Improving a minibinder against a hydrogenase expression/formation protein

The binder covers a mostly helical surface on a hydrogenase expression/formation protein from Oceanospirillaceae. Leucines, valines and a tryptophan form a hydrophobic patch there, bordered by acidic side chains, an arginine and short stretches of loop.

Target sequence: MMSFIQEQPLAFIEHPLIQRLLVESDYPLLNTYQDLDQLAAASEFQVLLFGEQPHRFPETLDIAVVLPELLEGLRAQGVDIRGAVVSTEIEKVWQKRYGFREWPTLVFLKRGGYLGQISRIQNWDDYLRQIPVILAKTPVADPGGDIPLANLSN

Starting binder, 68 residues in three helices: SDPEEFFRKALDLFREYFYYRYYYYYDYYALMELIISIVRSRFERKGLPFEDYEDRFRRELERIYRRR

This is the structural model for those sequences.
């Protein structure tokens, strides 16, 4: 099956640039709502990375190198913010909860409450302009707002 | 505290990034400016004068791009 390996792109979680987030930047991999609750208890702000697969959405690789730099800059300014990687196992469930349709997406939370999101790679100056505005918003206690709890009507 | 080592570490990161990124379509000049902005931010956080290294860093990125 040697040609099989040559034709298979690296999966999101196995991609070395994503591994840098998990290992070098110490971003948790979120698989459950309990994982999110633990992250939310540890910091005032959270940023969730939704990356899909790099072969489908190559900008995910751009975010992987950009996000740690953004957060280090914010922390240097005194912002208590932590990043996390959303596993592909739960990505579609949480994608529906937050209502985004493009990848990669950064979802911003305050103690687990939804603040806003940024989809697709941005210019550096655009991140610096957008993120403070998002972080200043009033969080929604139930991310996604009007989504029925029974999830029957979509 | 060593600006040359800091420069080299930044370059190594983006050499690895380009290795994987070259597999997919991208706008080279837009990507280069994004990388330069990131590296400038890194230097500034460390109190290092990126302006003394910027032209050199751009040349190194172009060499990495041309060798792919």
């Amino acid at each position: 099956m040697m040609s099989f390996i040559q034709e298979q792109p690296l999966a999101f979680i196995e991609h070395p640039l994503i591994q840098r987030l998990l290992v070098e930047s110490d971003y948790p991999l979120l698989n459950t709502y309990q994982d999110l609750d633990q992250l939310a208890a540890a910091s005032e702000f959270q940023v969730l990375l939704f990356g899909e697969q790099p072969h489908r959405f190559p900008e995910t690789l751009d975010i992987a190198v950009v996000l740690p730099e953004l957060l280090e800059g914010l922390r240097a300014q005194g912002v208590d913010i932590r990043g996390a990687v959303v596993s592909t196992e739960i990505e579609k469930v949480w994608q529906k909860r937050y209502g985004f349709r493009e990848w990669p997406t950064l979802v911003f939370l305050k103690r687990g409450g939804y603040l806003g999101q940024i989809s697709r790679i941005q210019n550096w100056d655009d991140y610096l302009r957008q993120i403070p505005v998002i972080l200043a918003k009033t969080p929604v206690a139930d991310p996604g707002g009007d989504i029925p709890l029974a999830n029957l009507s979509n | 505290s060593d600006p040359e080592e800091f420069f080299r570490k930044a370059l190594d990161l983006f050499r690895e990034y380009f290795y994987y990124r070259y597999y997919y379509y991208y706008d080279y000049y837009a990507l280069m400016e994004l990388i330069i902005s990131i590296v400038r931010s890194r230097f500034e956080r460390k109190g290092l004068p990126f302006e003394d290294y910027e032209d050199r860093f751009r040349r190194e990125l172009e060499r990495i791009y041309r060798r792919r």

Binder helix 1 lies against target L17, R20, L61 and V65, and the following loop reaches target P58 and D62. Helix 2 covers target V66, E69 and W124. All structures here are modeled, so read every effect on binding as a prediction rather than a measurement. Each step makes substitutions in the template, meaning the best design so far.

Step 1. Y19K replaces a helix 1 tyrosine that has no lasting contact with the target. Carrying Y19K, the binder is predicted to bind worse than the template, which stays unchanged. The lysine makes no steady contact either, but binder Y17 loses target L61 and binder L34 loses target W124. The tyrosine may therefore support the interface indirectly.

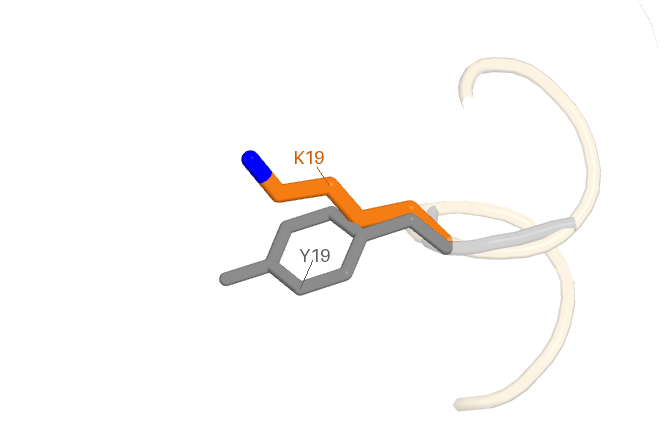
Y19K, with no target residue near enough to draw; close-ups show the old side chain in gray, the new in orange and target residues in blue. Here and below, any dashes link polar atoms that lie close in one sampled model; a bond that most other predictions lack is treated as absent in the text.

Step 2. A10Y, E16L and Y17L all alter helix 1. Binder A10 has no steady partner, E16 rests on target L17, and Y17 touches target L61, D62 and V65, hydrogen-bonding to D62. Where these substitutions are made, predicted affinity climbs, and the variant becomes the template. Y10 now lies against target E69 and hydrogen-bonds to it. Both new leucines touch target L17, and binder L17 also covers target L61 and V65. A more hydrophobic face and a new polar contact plausibly outweigh the lost hydrogen bond, although no single substitution can take the credit.

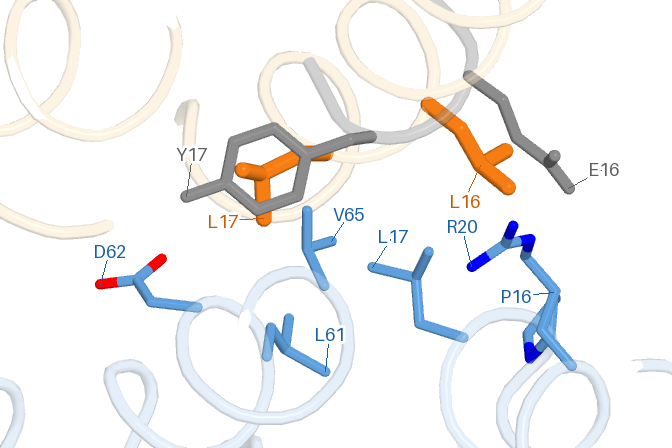
Y17L and E16L beside target P16, L17, R20, L61, D62 and V65.

Step 3. L16F, Y23L and I38N are made together. Binder L16 touches target L17, loop residue Y23 has no regular contact, and I38 in helix 2 sits among target V66, E69 and W124. Computed affinity after these changes stands far below that of the template, so they are dropped. The models find no reliable bound arrangement. A polar asparagine in a largely hydrophobic site is a likely cause, but the other two substitutions may contribute.

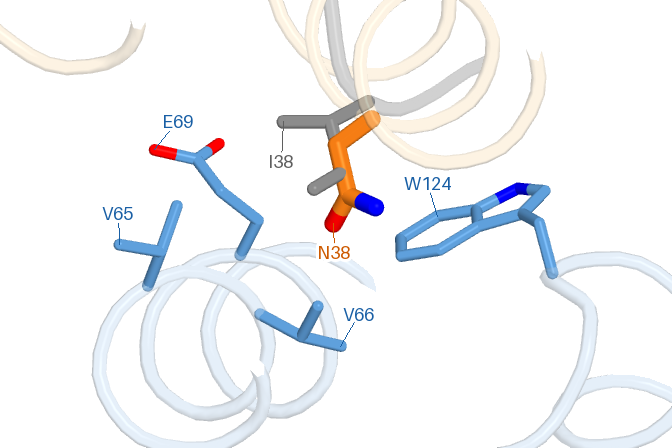
I38N, laid onto the template's pose, with target V65, V66, E69 and W124.

Step 4. R21E, S41N and R42P change the loop and helix 2. Binder R21 touches target P58 and forms a salt bridge with target D62, S41 meets target W124, and R42 pairs with target E69 and E72. As for binding, this variant is predicted to hold the target far more loosely, and the template stays. Its placement is too uncertain to assign contacts. Glutamate could repel target D62, while proline removes a positive charge and probably disrupts the helix.

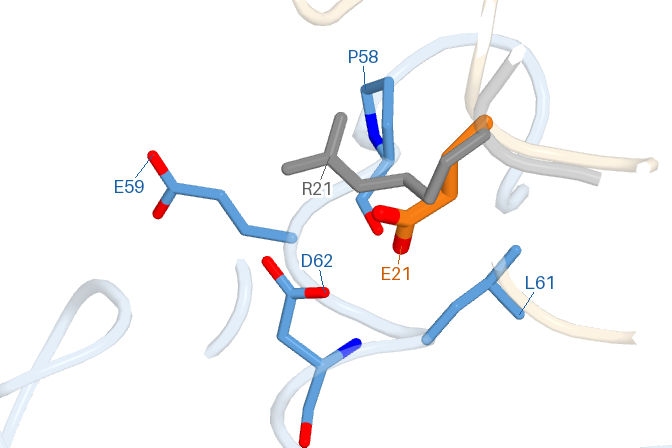
R21E near target P58, E59, L61 and D62.

Step 5. L13M, L17T and Y20F run along helix 1. Binder L13 touches target R20 and V65, binder L17 touches target L17, L61 and V65, and Y20 lies on target L10, H15 and P16. Carrying all three, the binder is expected to bind far worse than the template, which is retained. No dependable complex emerges. Threonine is smaller and more polar than leucine and less suited to a helix, making it a suspect, though the effects are not separated here.

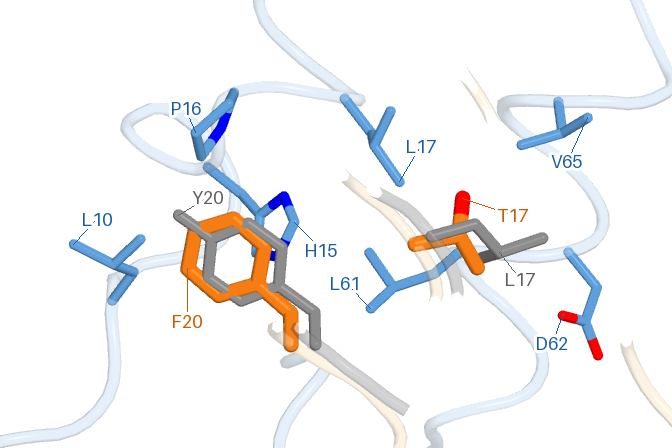
L17T and Y20F with target L10, H15, P16, L17, L61 and V65.

Step 6. Y22P in the loop, A30S in helix 2 and I64M in helix 3 replace residues without steady target contacts. Where they are made, modeled affinity is roughly preserved, and the template is kept. P22 now rests on target P58 and binder R21 settles against target D62, while binder Y24 leaves target H55 and P58. The loop seems to trade contacts of similar worth, and the other two new residues stay out of the interface.

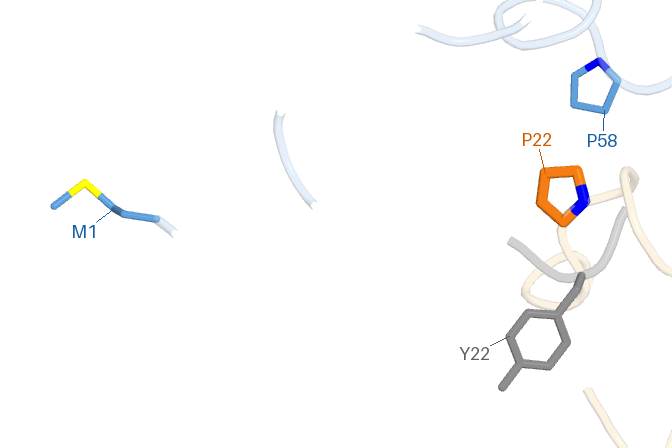
Y22P beside target M1 and P58.

Step 7. L17M replaces the helix 1 leucine that spans target L17, L61 and V65. Predicted affinity after L17M stands below that of the template, so leucine stays. Methionine retains only target V65. Hydrophobic character alone is apparently not enough, and the compact, branched shape of leucine probably fits this site better than a flexible, unbranched chain.

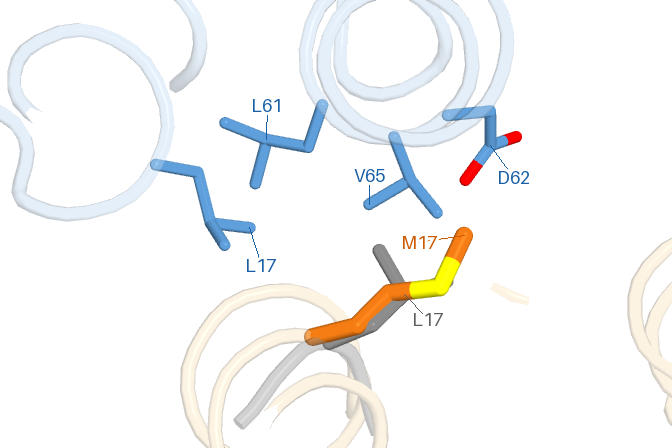
L17M among target L17, L61, D62 and V65.

Step 8. Y10R and L13Y in helix 1 accompany Y24H in the loop. Binder Y10 hydrogen-bonds to target E69, L13 touches target R20 and V65, and Y24 meets target H55 and P58. With this set, the binder is modeled to bind far more loosely, and nothing is carried forward. R10 forms a salt bridge with target E69, but binder R45 loses its own. Y13 adds a hydrogen bond to target E24, and H24 keeps only target P58. Competition between arginines or excess bulk at position 13 may outweigh the new polar contacts.

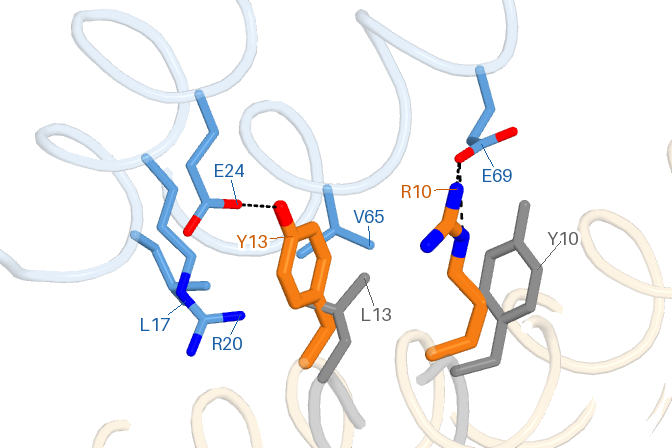
L13Y and Y10R with target L17, R20, E24, V65 and E69.

Step 9. F14M replaces a helix 1 phenylalanine that leans on target V65. Carrying F14M, the binder is predicted to bind much like the template, which remains in place. Methionine only grazes target V65, suggesting that close packing by this ring contributes little.

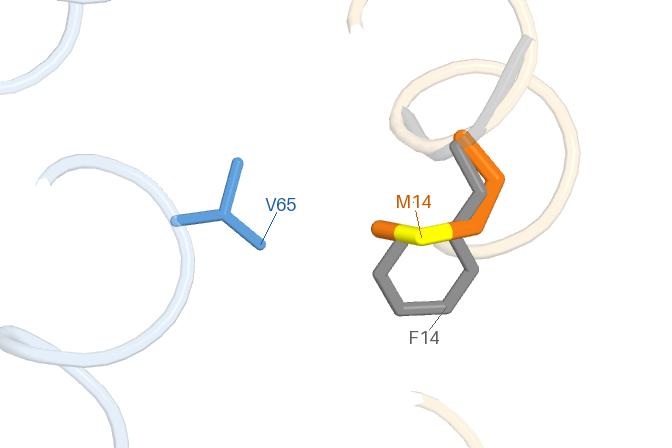
F14M next to target V65.

Step 10. I38Q changes the helix 2 isoleucine seated against target V66, E69 and W124. Where I38Q is made, computed affinity falls sharply, and isoleucine is retained. Glutamine finds no steady partner, the binder shifts on the target, and binder L34 loses target V66, I121 and W124. An amide is costly to bury without hydrogen-bonding partners, so position 38 probably needs a hydrophobic anchor. That reading also fits the asparagine in step 3.

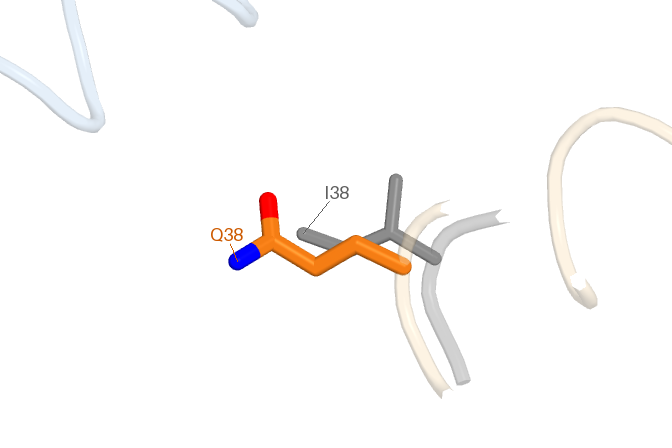
I38Q, with the old binder laid onto the new pose and no target residue close enough to draw.

Step 11. F14P, Y22W and R42K span helix 1, the loop and helix 2. Binder F14 touches target V65, Y22 has no lasting contact, and R42 pairs with target E69 and E72. Expected affinity after these substitutions stands far below that of the template, and they are discarded. K42 keeps both salt bridges, while neither P14 nor W22 engages the target. Since methionine is tolerated at position 14, distortion of the helix by proline seems a likelier cause than loss of the ring, though it is not tested alone.

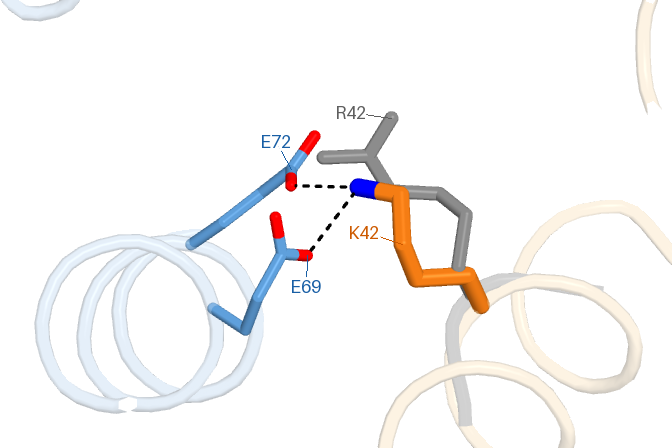
R42K facing target E69 and E72.

Step 12. Y20F removes the hydroxyl from the helix 1 tyrosine lying on target L10, H15 and P16. With Y20F, the binder is predicted to hold the target about as tightly as the template, which is kept. Phenylalanine touches the same residues, so the ring appears sufficient. This points toward L13M or L17T as the source of the loss in step 5.

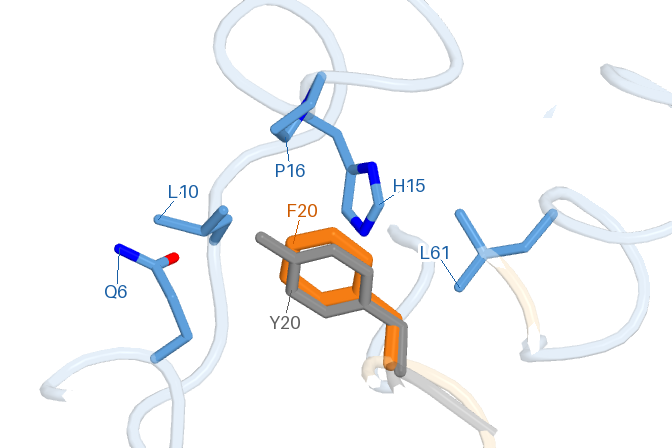
Y20F with target Q6, L10, H15, P16 and L61.

Step 13. L13R, F14Y and R42H alter the first two helices. Binder L13 touches target R20 and V65, F14 shares target V65, and R42 forms salt bridges with target E69 and E72. Carrying these substitutions, the binder is modeled to bind worse than the template, so they are set aside. R13 takes over the salt bridges, and Y14 and H42 both hydrogen-bond to target E69. However, binder Y10 loses target E69 and binder S41 loses target W124. Crowding polar groups around one glutamate may displace useful contacts instead of adding to them.

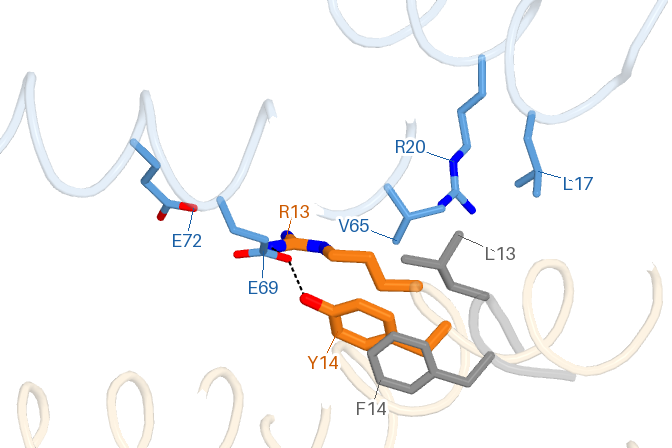
L13R and F14Y near target L17, R20, V65, E69 and E72.

Step 14. L13W replaces the helix 1 leucine that rests on target R20 and V65. Where L13W is made, predicted affinity drops steeply, and leucine stays. Tryptophan touches the same residues, so the contacts do not explain the loss. Its large ring may fit poorly, which would agree with the tyrosine in step 8.

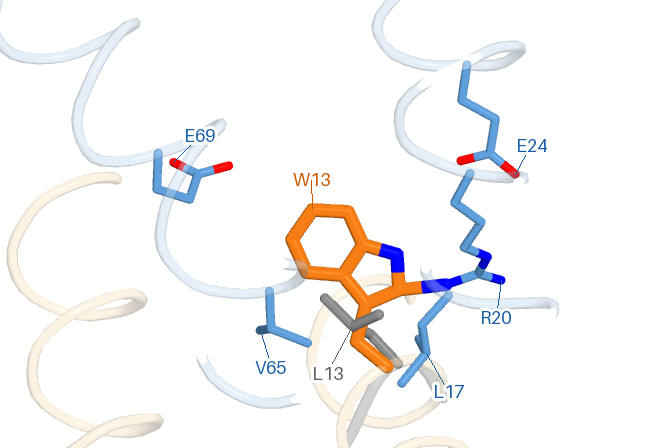
L13W among target L17, R20, E24, V65 and E69.

Step 15. L31I changes a helix 2 leucine that only brushes target D62. Computed affinity after L31I stands above that of the template, and this variant takes its place. Isoleucine has no steady target contact itself. Binder Y25, however, now lies against target D62 and hydrogen-bonds to it, while binder Y24 loses target H55. The benefit is probably indirect, with the altered branching letting the loop settle against the aspartate.

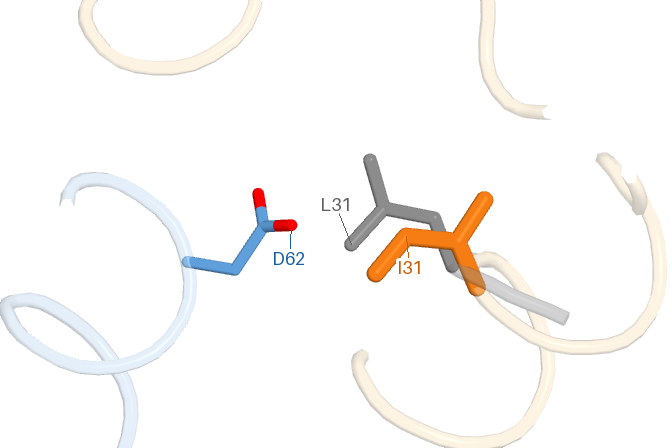
L31I near target D62.

Step 16. L11I in helix 1 joins L34I and S37N in helix 2. Binder L11 has no regular partner, L34 touches target V66, I121 and W124, and S37 meets target W124. With these changes, the binder is expected to bind more loosely, and the template stays. N37 keeps target W124, but I34 now touches target D62 and V66, giving up I121 and W124. The binder shifts, separating its Y10 from target E69 and its F14 from target V65. Isoleucine branches nearer the backbone and may lack the reach needed at position 34, though its share is not isolated.

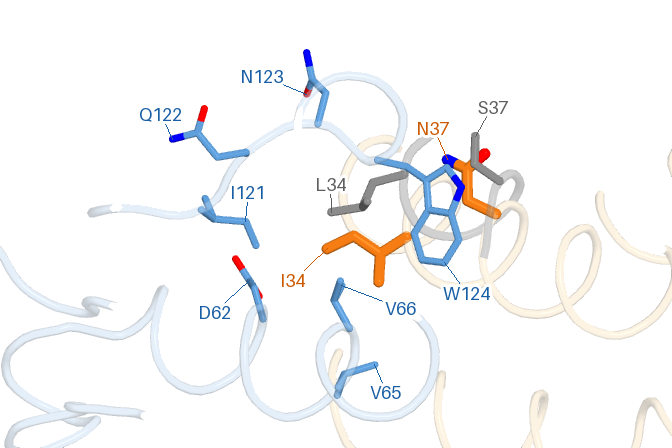
L34I and S37N with target D62, V65, V66, I121 and W124.

Step 17. Y25K replaces the loop tyrosine that lies against target D62 and hydrogen-bonds to it. Carrying Y25K, the binder is predicted to bind far worse than the template, so tyrosine is kept. Despite its complementary charge, lysine makes no steady contact. Binder F14, L34 and R45 also lose target V65, W124 and E72, respectively. The rigid ring may position both the hydroxyl and the loop in a way that a flexible chain cannot.

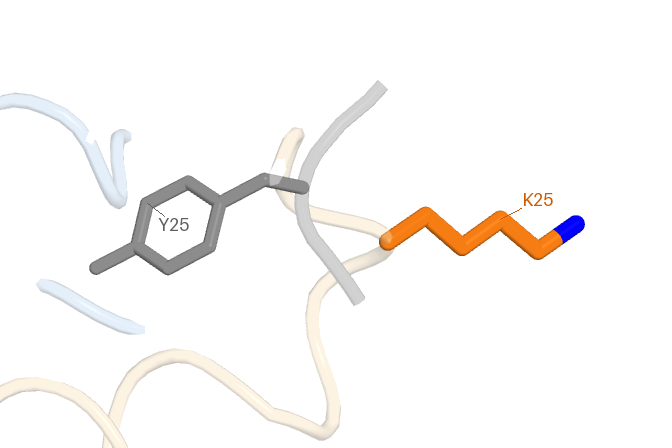
Y25K, with the old binder laid onto the new pose and no target residue near enough to show.

The best design overall comes from step 15. It carries A10Y, E16L, Y17L and L31I, has a well-defined modeled interface, and is predicted to bind better than the starting binder.

Final sequence: SDPEEFFRKYLDLFRLLFYYRYYYYYDYYAIMELIISIVRSRFERKGLPFEDYEDRFRRELERIYRRR

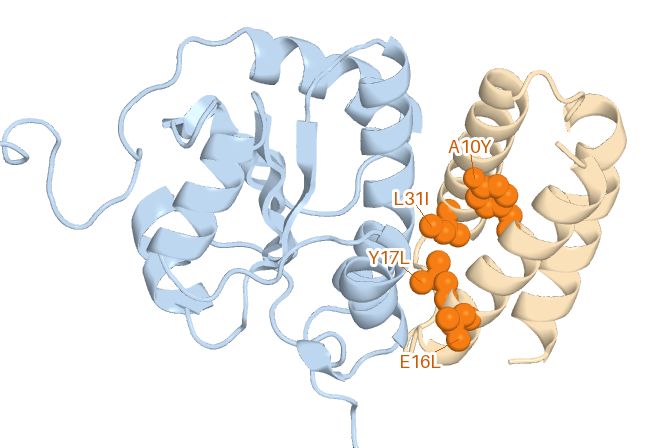
The final complex, with the target in pale blue, the binder in pale orange and side chains that differ from the start as orange spheres.

The predictions favor a hydrophobic center with closely fitted aliphatic side chains. Leucines at binder positions 13, 16 and 17 together cover target L17, R20, L61 and V65, while binder L34 and I38 hold target V66 and W124. Single substitutions support positions 13, 17 and 38 most directly. There is more freedom at binder position 14, which accepts methionine, and position 20, which accepts phenylalanine.

At the acidic rim, the predictions favor well-placed hydrogen-bond donors and positive charges. Binder R21 and Y25 serve target D62, apparently helped by isoleucine at position 31, and binder Y10, R42 and R45 serve target E69. On the binder, the models argue against an amide at 38, a bulky aromatic at 13, methionine at 17, and lysine at 19 or 25. With less certainty, because these changes come in combinations, they also argue against proline within the contacting helices, an acid facing target D62, and further polar groups crowded around target E69.